# Substitutions in a minibinder against an Ead/Ea22-like family protein

The target is an Ead/Ea22-like family protein from Enterobacteriaceae.

Target sequence: MTALNKQALRDNANSIIGILENIAGYEPSDIDGDNVELRFEDECGVDTGCDVSIVDQCHKAADVMRSLLDDLEAAEKRIAEQREYYEGVIADGSRRIAELEARTVCLPKLPVLGSNAEWYEGFAAGASGMRNECADAIRAAGIGVKGE

Starting binder: GESPDTPRELAEFLLRELGPYFDITVDLTRSDDDGRPRLLSRSARLVPKSDEAKAAFEFFKDGDDDDGSRRERRIAALIAIFVAVAAAAALLRR

Predicted complex (target, then binder):
Amino acid sequence: MTALNKQALRDNANSIIGILENIAGYEPSDIDGDNVELRFEDECGVDTGCDVSIVDQCHKAADVMRSLLDDLEAAEKRIAEQREYYEGVIADGSRRIAELEARTVCLPKLPVLGSNAEWYEGFAAGASGMRNECADAIRAAGIGVKGE
Amino acid sequence: GESPDTPRELAEFLLRELGPYFDITVDLTRSDDDGRPRLLSRSARLVPKSDEAKAAFEFFKDGDDDDGSRRERRIAALIAIFVAVAAAAALLRR
């Protein structure tokens, strides 16, 4: 909506610039009444003024309007490029965060119980308990534990 | 606001933009008795509302565009564009 309103403004300004340039293309002798008196009054009623040429003023006005439109277009281009750049930075950051959050770790496999020896059963129970404590600590830090 | 699409509408827009600075009366009247455009009345009256507006008007009258503050130069440019557009609207009946 804002972009459509700005395009309509640009189209209207270009049309009026064209009209001003057409008038500015006349010789002053081709326009009856080319000289216009501008009368300026202060609040005390003192009347001052100057004379201006319509052809000259139309030329100047068209130049000013054209320069302003060029500056506006350049500014809009810079804003659009800046927006696209930052949208890309945000997308890359989001992807990297998702990759980090998806990371998991694997803990070593538990010992295989293949003996009734008391020392081996104690070792296996201790290893299982430590592995479980490590898994719990890793999960509390927000990291996934794989292979359970 | 709507965007102006004729010289008359642009002149009206500029009058609104200049309103904080000046009370403006325009006397630009076209004659086309013989089918040729010309202006019978050729004046615009601007009554400044502030010292800033007075300074901008003196800038416009002086013709030296380099010495004013940025705001004074902007106001003087609006006056110039308004006069040109209003005259165009009067001459072209738009």
């Amino acid at each position: 909506m804002t972009a459509l309103n700005k395009q309509a403004l640009r189209d209207n300004a270009n049309s009026i610039i064209g009209i001003l340039e057409n008038i500015a293309g006349y010789e002053p002798s081709d326009i009856d009444g080319d000289n216009v008196e501008l009368r300026f009054e202060d609040e005390c009623g003192v009347d001052t003024g100057c004379d201006v040429s319509i052809v000259d003023q139309c030329h100047k006005a068209a130049d000013v309007m054209r320069s302003l439109l060029d500056d506006l277009e350049a500014a809009e281009k810079r804003i659009a490029e800046q927006r696209e750049y930052y949208e890309g930075v945000i997308a890359d950051g989001s992807r990297r965060i998702a990759e980090l959050e998806a990371r998991t770790v694997c803990l070593p496999k538990l010992p295989v119980l293949g003996s009734n020896a008391e020392w081996y059963e104690g070792f296996a129970a201790g290893a299982s308990g430590m592995r479980n404590e490590c898994a719990d600590a890793i999960r509390a830090a927000g990291i996934g534990v794989k292979g359970e | 606001g709507e965007s102006p699409d004729t010289p008359r509408e642009l002149a009206e827009f500029l009058l609104r933009e200049l309103g904080p600075y000046f009370d403006i009366t325009v006397d630009l009247t076209r004659s086309d008795d013989d089918g040729r455009p010309r202006l019978l009345s050729r004046s615009a009256r601007l009554v400044p509302k502030s010292d800033e507006a007075k300074a901008a008007f003196e800038f416009f009258k002086d013709g030296d565009d380099d010495d004013g503050s940025r705001r004074e130069r902007r106001i003087a440019a609006l006056i110039a564009i308004f006069v040109a557009v209003a005259a165009a609207a009067a001459l072209l009946r738009r």

All structures and changes in binding described here are computer predictions, with nothing measured at the bench.

## 1. F60L

What happens when F60L trades an aromatic ring in the binder's second helix for a smaller hydrophobic side chain? The variant scores level with the starting design, which remains the parent, the best design so far. Neither can be placed reliably on the target, so there are no contacts to interpret.

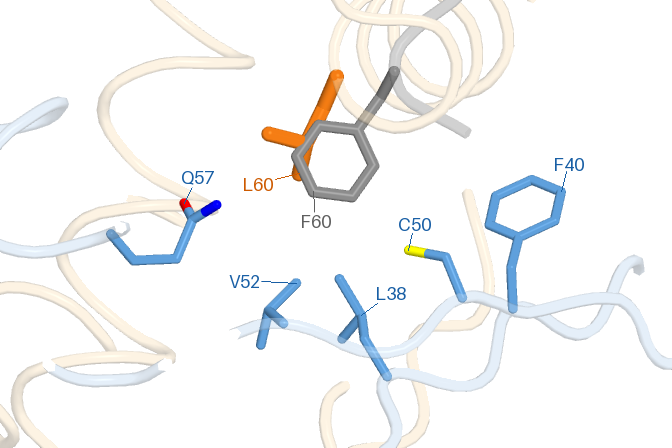
F60L with target L38, F40, C50, V52 and Q57, showing the old side chain in gray, the new one in orange and target residues in blue. These views use one predicted model apiece and draw its polar contacts as dashes; only those that persist from model to model count as bonds in the text.

## 2. K54R

Does K54R, in the same helix, make a difference? Predicted affinity is essentially unchanged, and the parent stays. Arginine keeps the positive charge and offers more hydrogen-bond donors, but the binding mode is uncertain with either residue.

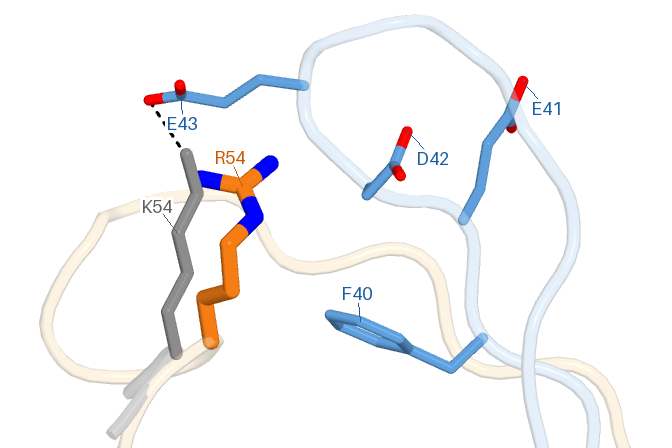
K54R with target F40, E41, D42 and E43.

## 3. I81A

What about trimming a side chain in the third helix with I81A? The substitution is predicted to be neutral and is not kept. Alanine grazes target A61, but without a dependable placement for the parent, we cannot say what isoleucine was doing.

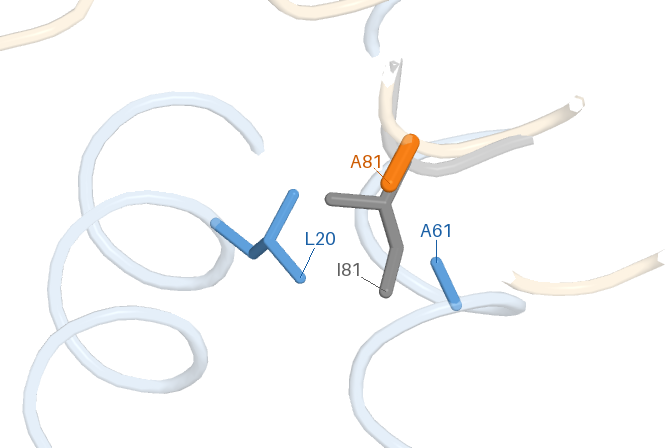
I81A with target L20 and A61, the old binder superimposed on the new pose.

## 4. L10V + R42K

Do two conservative substitutions, L10V + R42K in the first helix and second strand, add up to anything? Together they score about the same as the parent, which stands. Both shorten a side chain while preserving its character, and the docking remains unresolved.

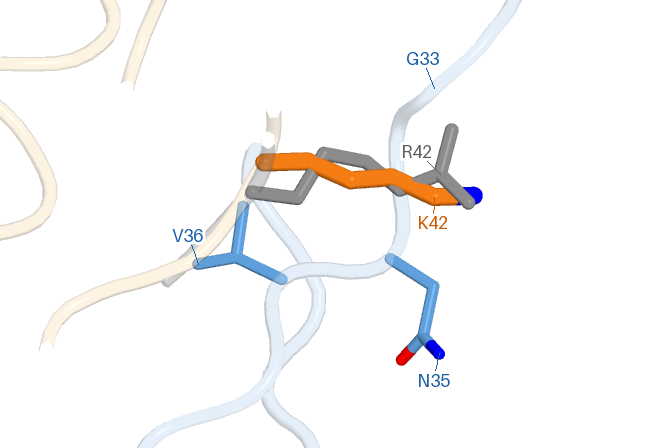
R42K with target G33, N35 and V36.

## 5. A84M

How does a longer side chain fare in the third helix, as in A84M? It is expected to leave affinity much as it was, so alanine stays. Methionine offers flexible hydrophobic surface, yet no well-defined complex emerges.

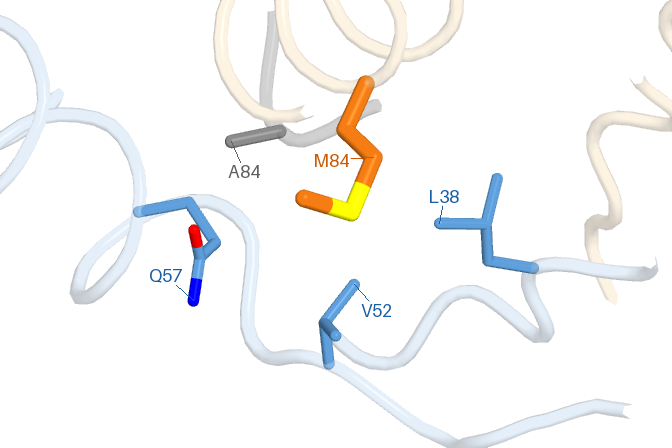
A84M with target L38, V52 and Q57, the old binder superimposed on the new pose.

## 6. T6R

What does T6R do by placing a long, charged side chain in the first helix? It scores above the parent and is carried forward. Where the threonine design had no reliable placement, binder R6 hydrogen-bonds to target N12 and rests against N12 and I16. Arginine plausibly suits this helical patch because it has both a polar tip and a hydrocarbon stem.

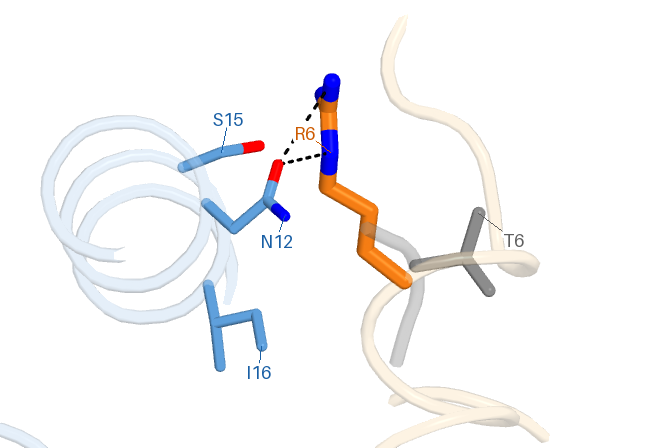
T6R with target N12, S15 and I16.

## 7. K54R

Does K54R behave differently in this new parent? Again it is predicted to be neutral, and lysine stays. Binder K54 lies against target F40 and forms a salt bridge with target E43, whereas arginine holds no consistent contact. Since losing those interactions costs nothing evident, they probably contribute little.

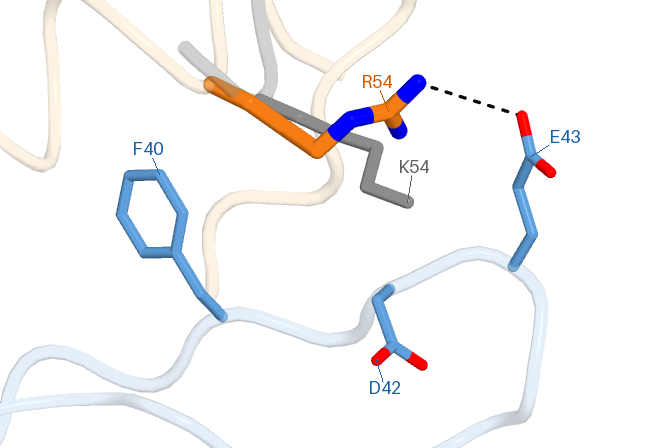
K54R with target F40, D42 and E43.

## 8. A80T

Suppose A80T adds a small branched side chain to the third helix: what follows? It is expected to enhance affinity, and the variant becomes the parent. Alanine only brushes target Q57, while threonine sits against target K60 and A61. Elsewhere, binder I81 now meets target A61, binder E2 hydrogen-bonds to target N22, and binder R45 is no longer near the like-charged target R39. Closer packing between helices is a likely reason for the gain, though the more distant changes may share in it.

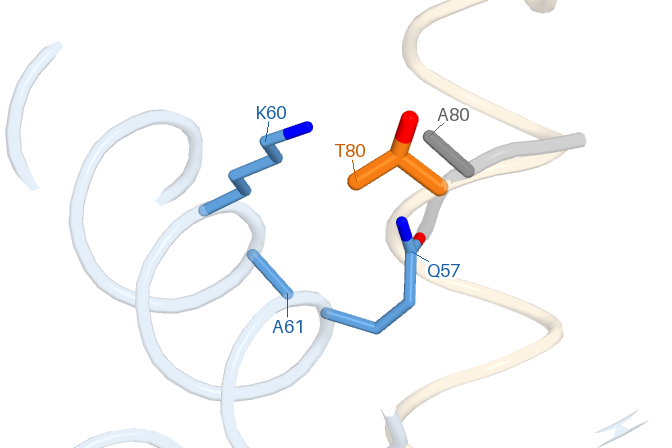
A80T with target Q57, K60 and A61.

## 9. S41P + A44I

How does the second strand respond to S41P + A44I? The pair is predicted to be advantageous, and both substitutions are kept. Binder S41 has no lasting contact, and proline only skims target G33 and V36. Binder I44 retains alanine's backbone hydrogen bonds to target E37 and R39 and adds side-chain packing against target V36 and L38.

Nearby contacts rearrange. Binder S31 and L40 engage target D32 in place of binder R38, binder L28 and P37 leave target V36 and Y26 respectively, and binder R45 again approaches target R39. Isoleucine favors strands and covers hydrophobic neighbors, while proline may stiffen the backbone, but neither is tested alone, so the credit belongs to the pair.

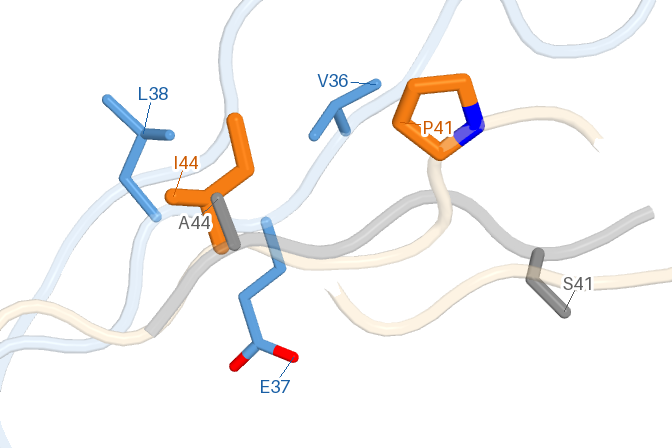
S41P + A44I with target V36, E37 and L38.

## 10. P7Y

What comes of P7Y, which puts an aromatic ring early in the first helix? It scores far below the parent, so proline stays. Binder P7 contacts target I19, and tyrosine reaches both I16 and I19. However, binder R6 loses its hydrogen bond to target N12 and its packing with I16, and binder L10 parts from target M65. The bulky ring seems to win its extra contact by unseating its neighbors.

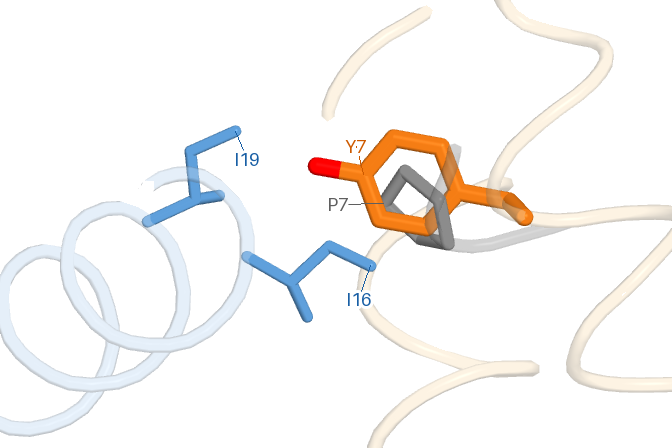
P7Y with target I16 and I19.

## 11. L46E

What is the effect of a negative charge on the second strand, through L46E? It is expected to reduce affinity and is dropped. Both residues make backbone hydrogen bonds with target R39 and E41, so the strand pairing survives. The losses lie elsewhere: binder R6 no longer packs against target N12, and binder S31 loses its hydrogen bond to target D32. A carboxylate may be costly to shield from water here, although the local contacts do not explain the decline.

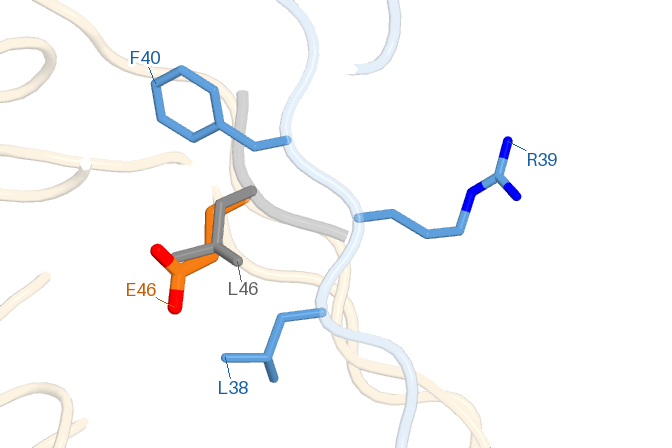
L46E with target L38, R39 and F40.

## 12. D27L

And if D27L removes a negative charge from the first strand? The variant scores on a par with the parent and is set aside. Aspartate makes only glancing contact with target R39, and leucine finds no stable partner, while binder S43 slips away from target E37. The position appears peripheral.

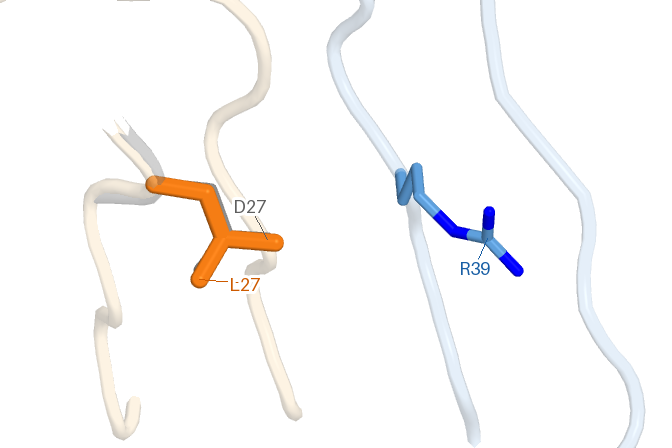
D27L with target R39.

## 13. R6Y

How does tyrosine compare with arginine in the first helix, as in R6Y? It is predicted to be damaging, and arginine is retained. In the current parent, binder R6 lies along target N12, S15 and I16 and hydrogen-bonds to the first two. Tyrosine preserves all of this except the bond to S15.

Farther away, binder S31 and L40 release target D32, and binder A87 leaves target I54. In exchange, binder L28 meets target V36, and binder R36 and P37 hydrogen-bond to the target backbone at S29 and D32. The penalty may reflect this wider shift as much as the missing bond.

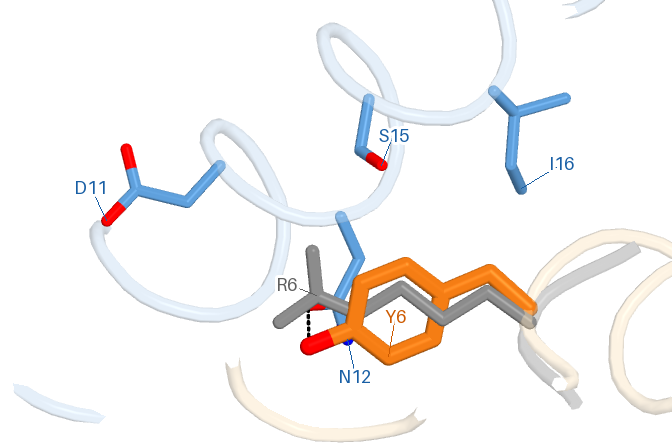
R6Y with target D11, N12, S15 and I16.

## 14. S43R

What does a positive charge on the second strand, from S43R, bring? It is predicted to be tolerated without benefit, so the parent is unchanged. Serine already contacts target E37. Arginine adds a salt bridge to it and leans on target R39, while binder R45 is no longer close to that arginine. The ion pair may be offset by the cost of ordering a flexible side chain beside a like charge.

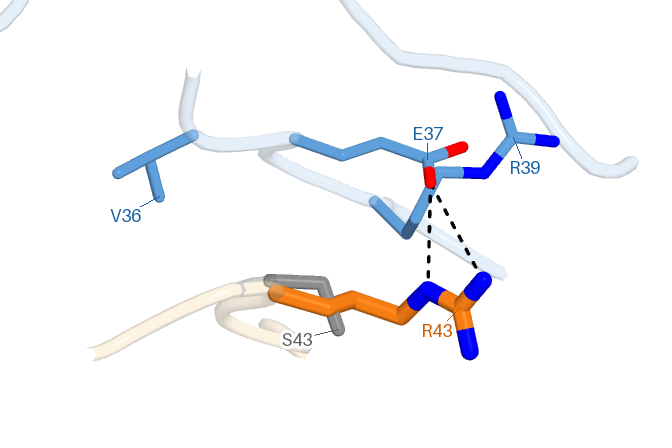
S43R with target V36, E37 and R39.

## 15. R6S + S31Y

What if R6S + S31Y shrinks a side chain in the first helix and enlarges one in the first strand? Predicted affinity hardly moves, and neither is adopted. Binder S6 gives up arginine's bonds to target N12 and S15 and only just reaches I16. Binder Y31 loses serine's bond to target D32, and binder L40 and L91 leave target D32 and I31 respectively.

Meanwhile, binder S3 and the backbone of P4 hydrogen-bond to target N12, and S3 also contacts target L9. The binder's N-terminus may be compensating for the missing arginine, though the two substitutions cannot be judged separately.

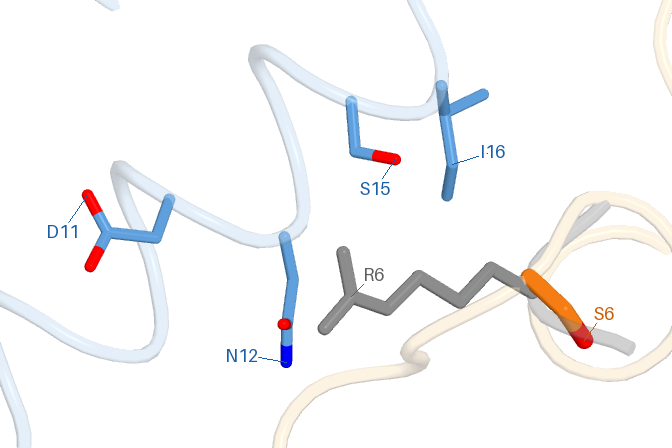
R6S with target D11, N12, S15 and I16.

## 16. L46Y

Does an aromatic ring on the second strand, from L46Y, change matters? It scores about even with the parent, and leucine stays. Tyrosine maintains the backbone bonds to target R39 and E41 and adds contact with target L38. Taken with L46E, this suggests that the site accepts large uncharged side chains more readily than an acidic one.

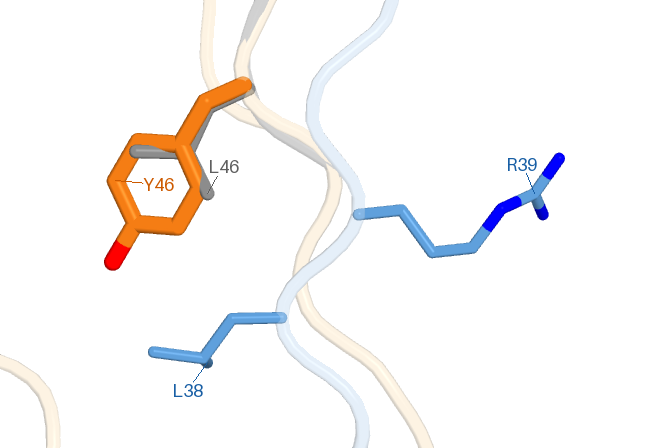
L46Y with target L38 and R39.

## What the target asks of a binder

The best design is the parent established in step 9, carrying T6R + S41P + A44I + A80T. It scores far above the start and has a confidently predicted interface.

Final binder: GESPDRPRELAEFLLRELGPYFDITVDLTRSDDDGRPRLLPRSIRLVPKSDEAKAAFEFFKDGDDDDGSRRERRIAALITIFVAVAAAAALLRR

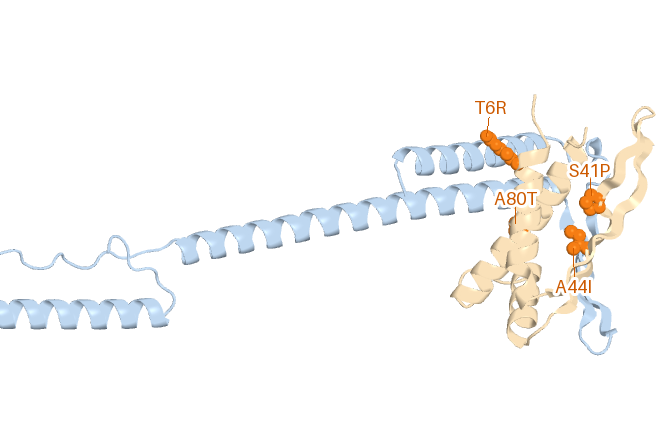
The final complex, with the target in pale blue, the binder in pale orange and side chains that differ from the start as orange spheres.

The predictions favor a binder that pairs with the target's strand, using the backbone of binder residues 42, 44 and 46 against target E37, R39 and E41. A branched hydrophobic residue at 44, together with proline at 41, suits this edge, and 46 accepts leucine or tyrosine. Binder F22, F57 and F60 cover the adjoining hydrophobic surface around target L38 and F40.

Against the target's helices, the predictions favor threonine over alanine at binder position 80, alongside nonpolar contacts from I81, A84, V85, A87, L91 and L92. In the binder's first helix, they favor compact P7 against target I19, and arginine over threonine or tyrosine at position 6, facing target N12, S15 and I16. Serine there is tolerated in combination with S31Y.

The choices to avoid are tyrosine at binder positions 6 and 7 and glutamate at 46. Salt bridges at positions 43 and 54 bring no evident predicted benefit, and any added contact should be weighed against what its neighbors lose.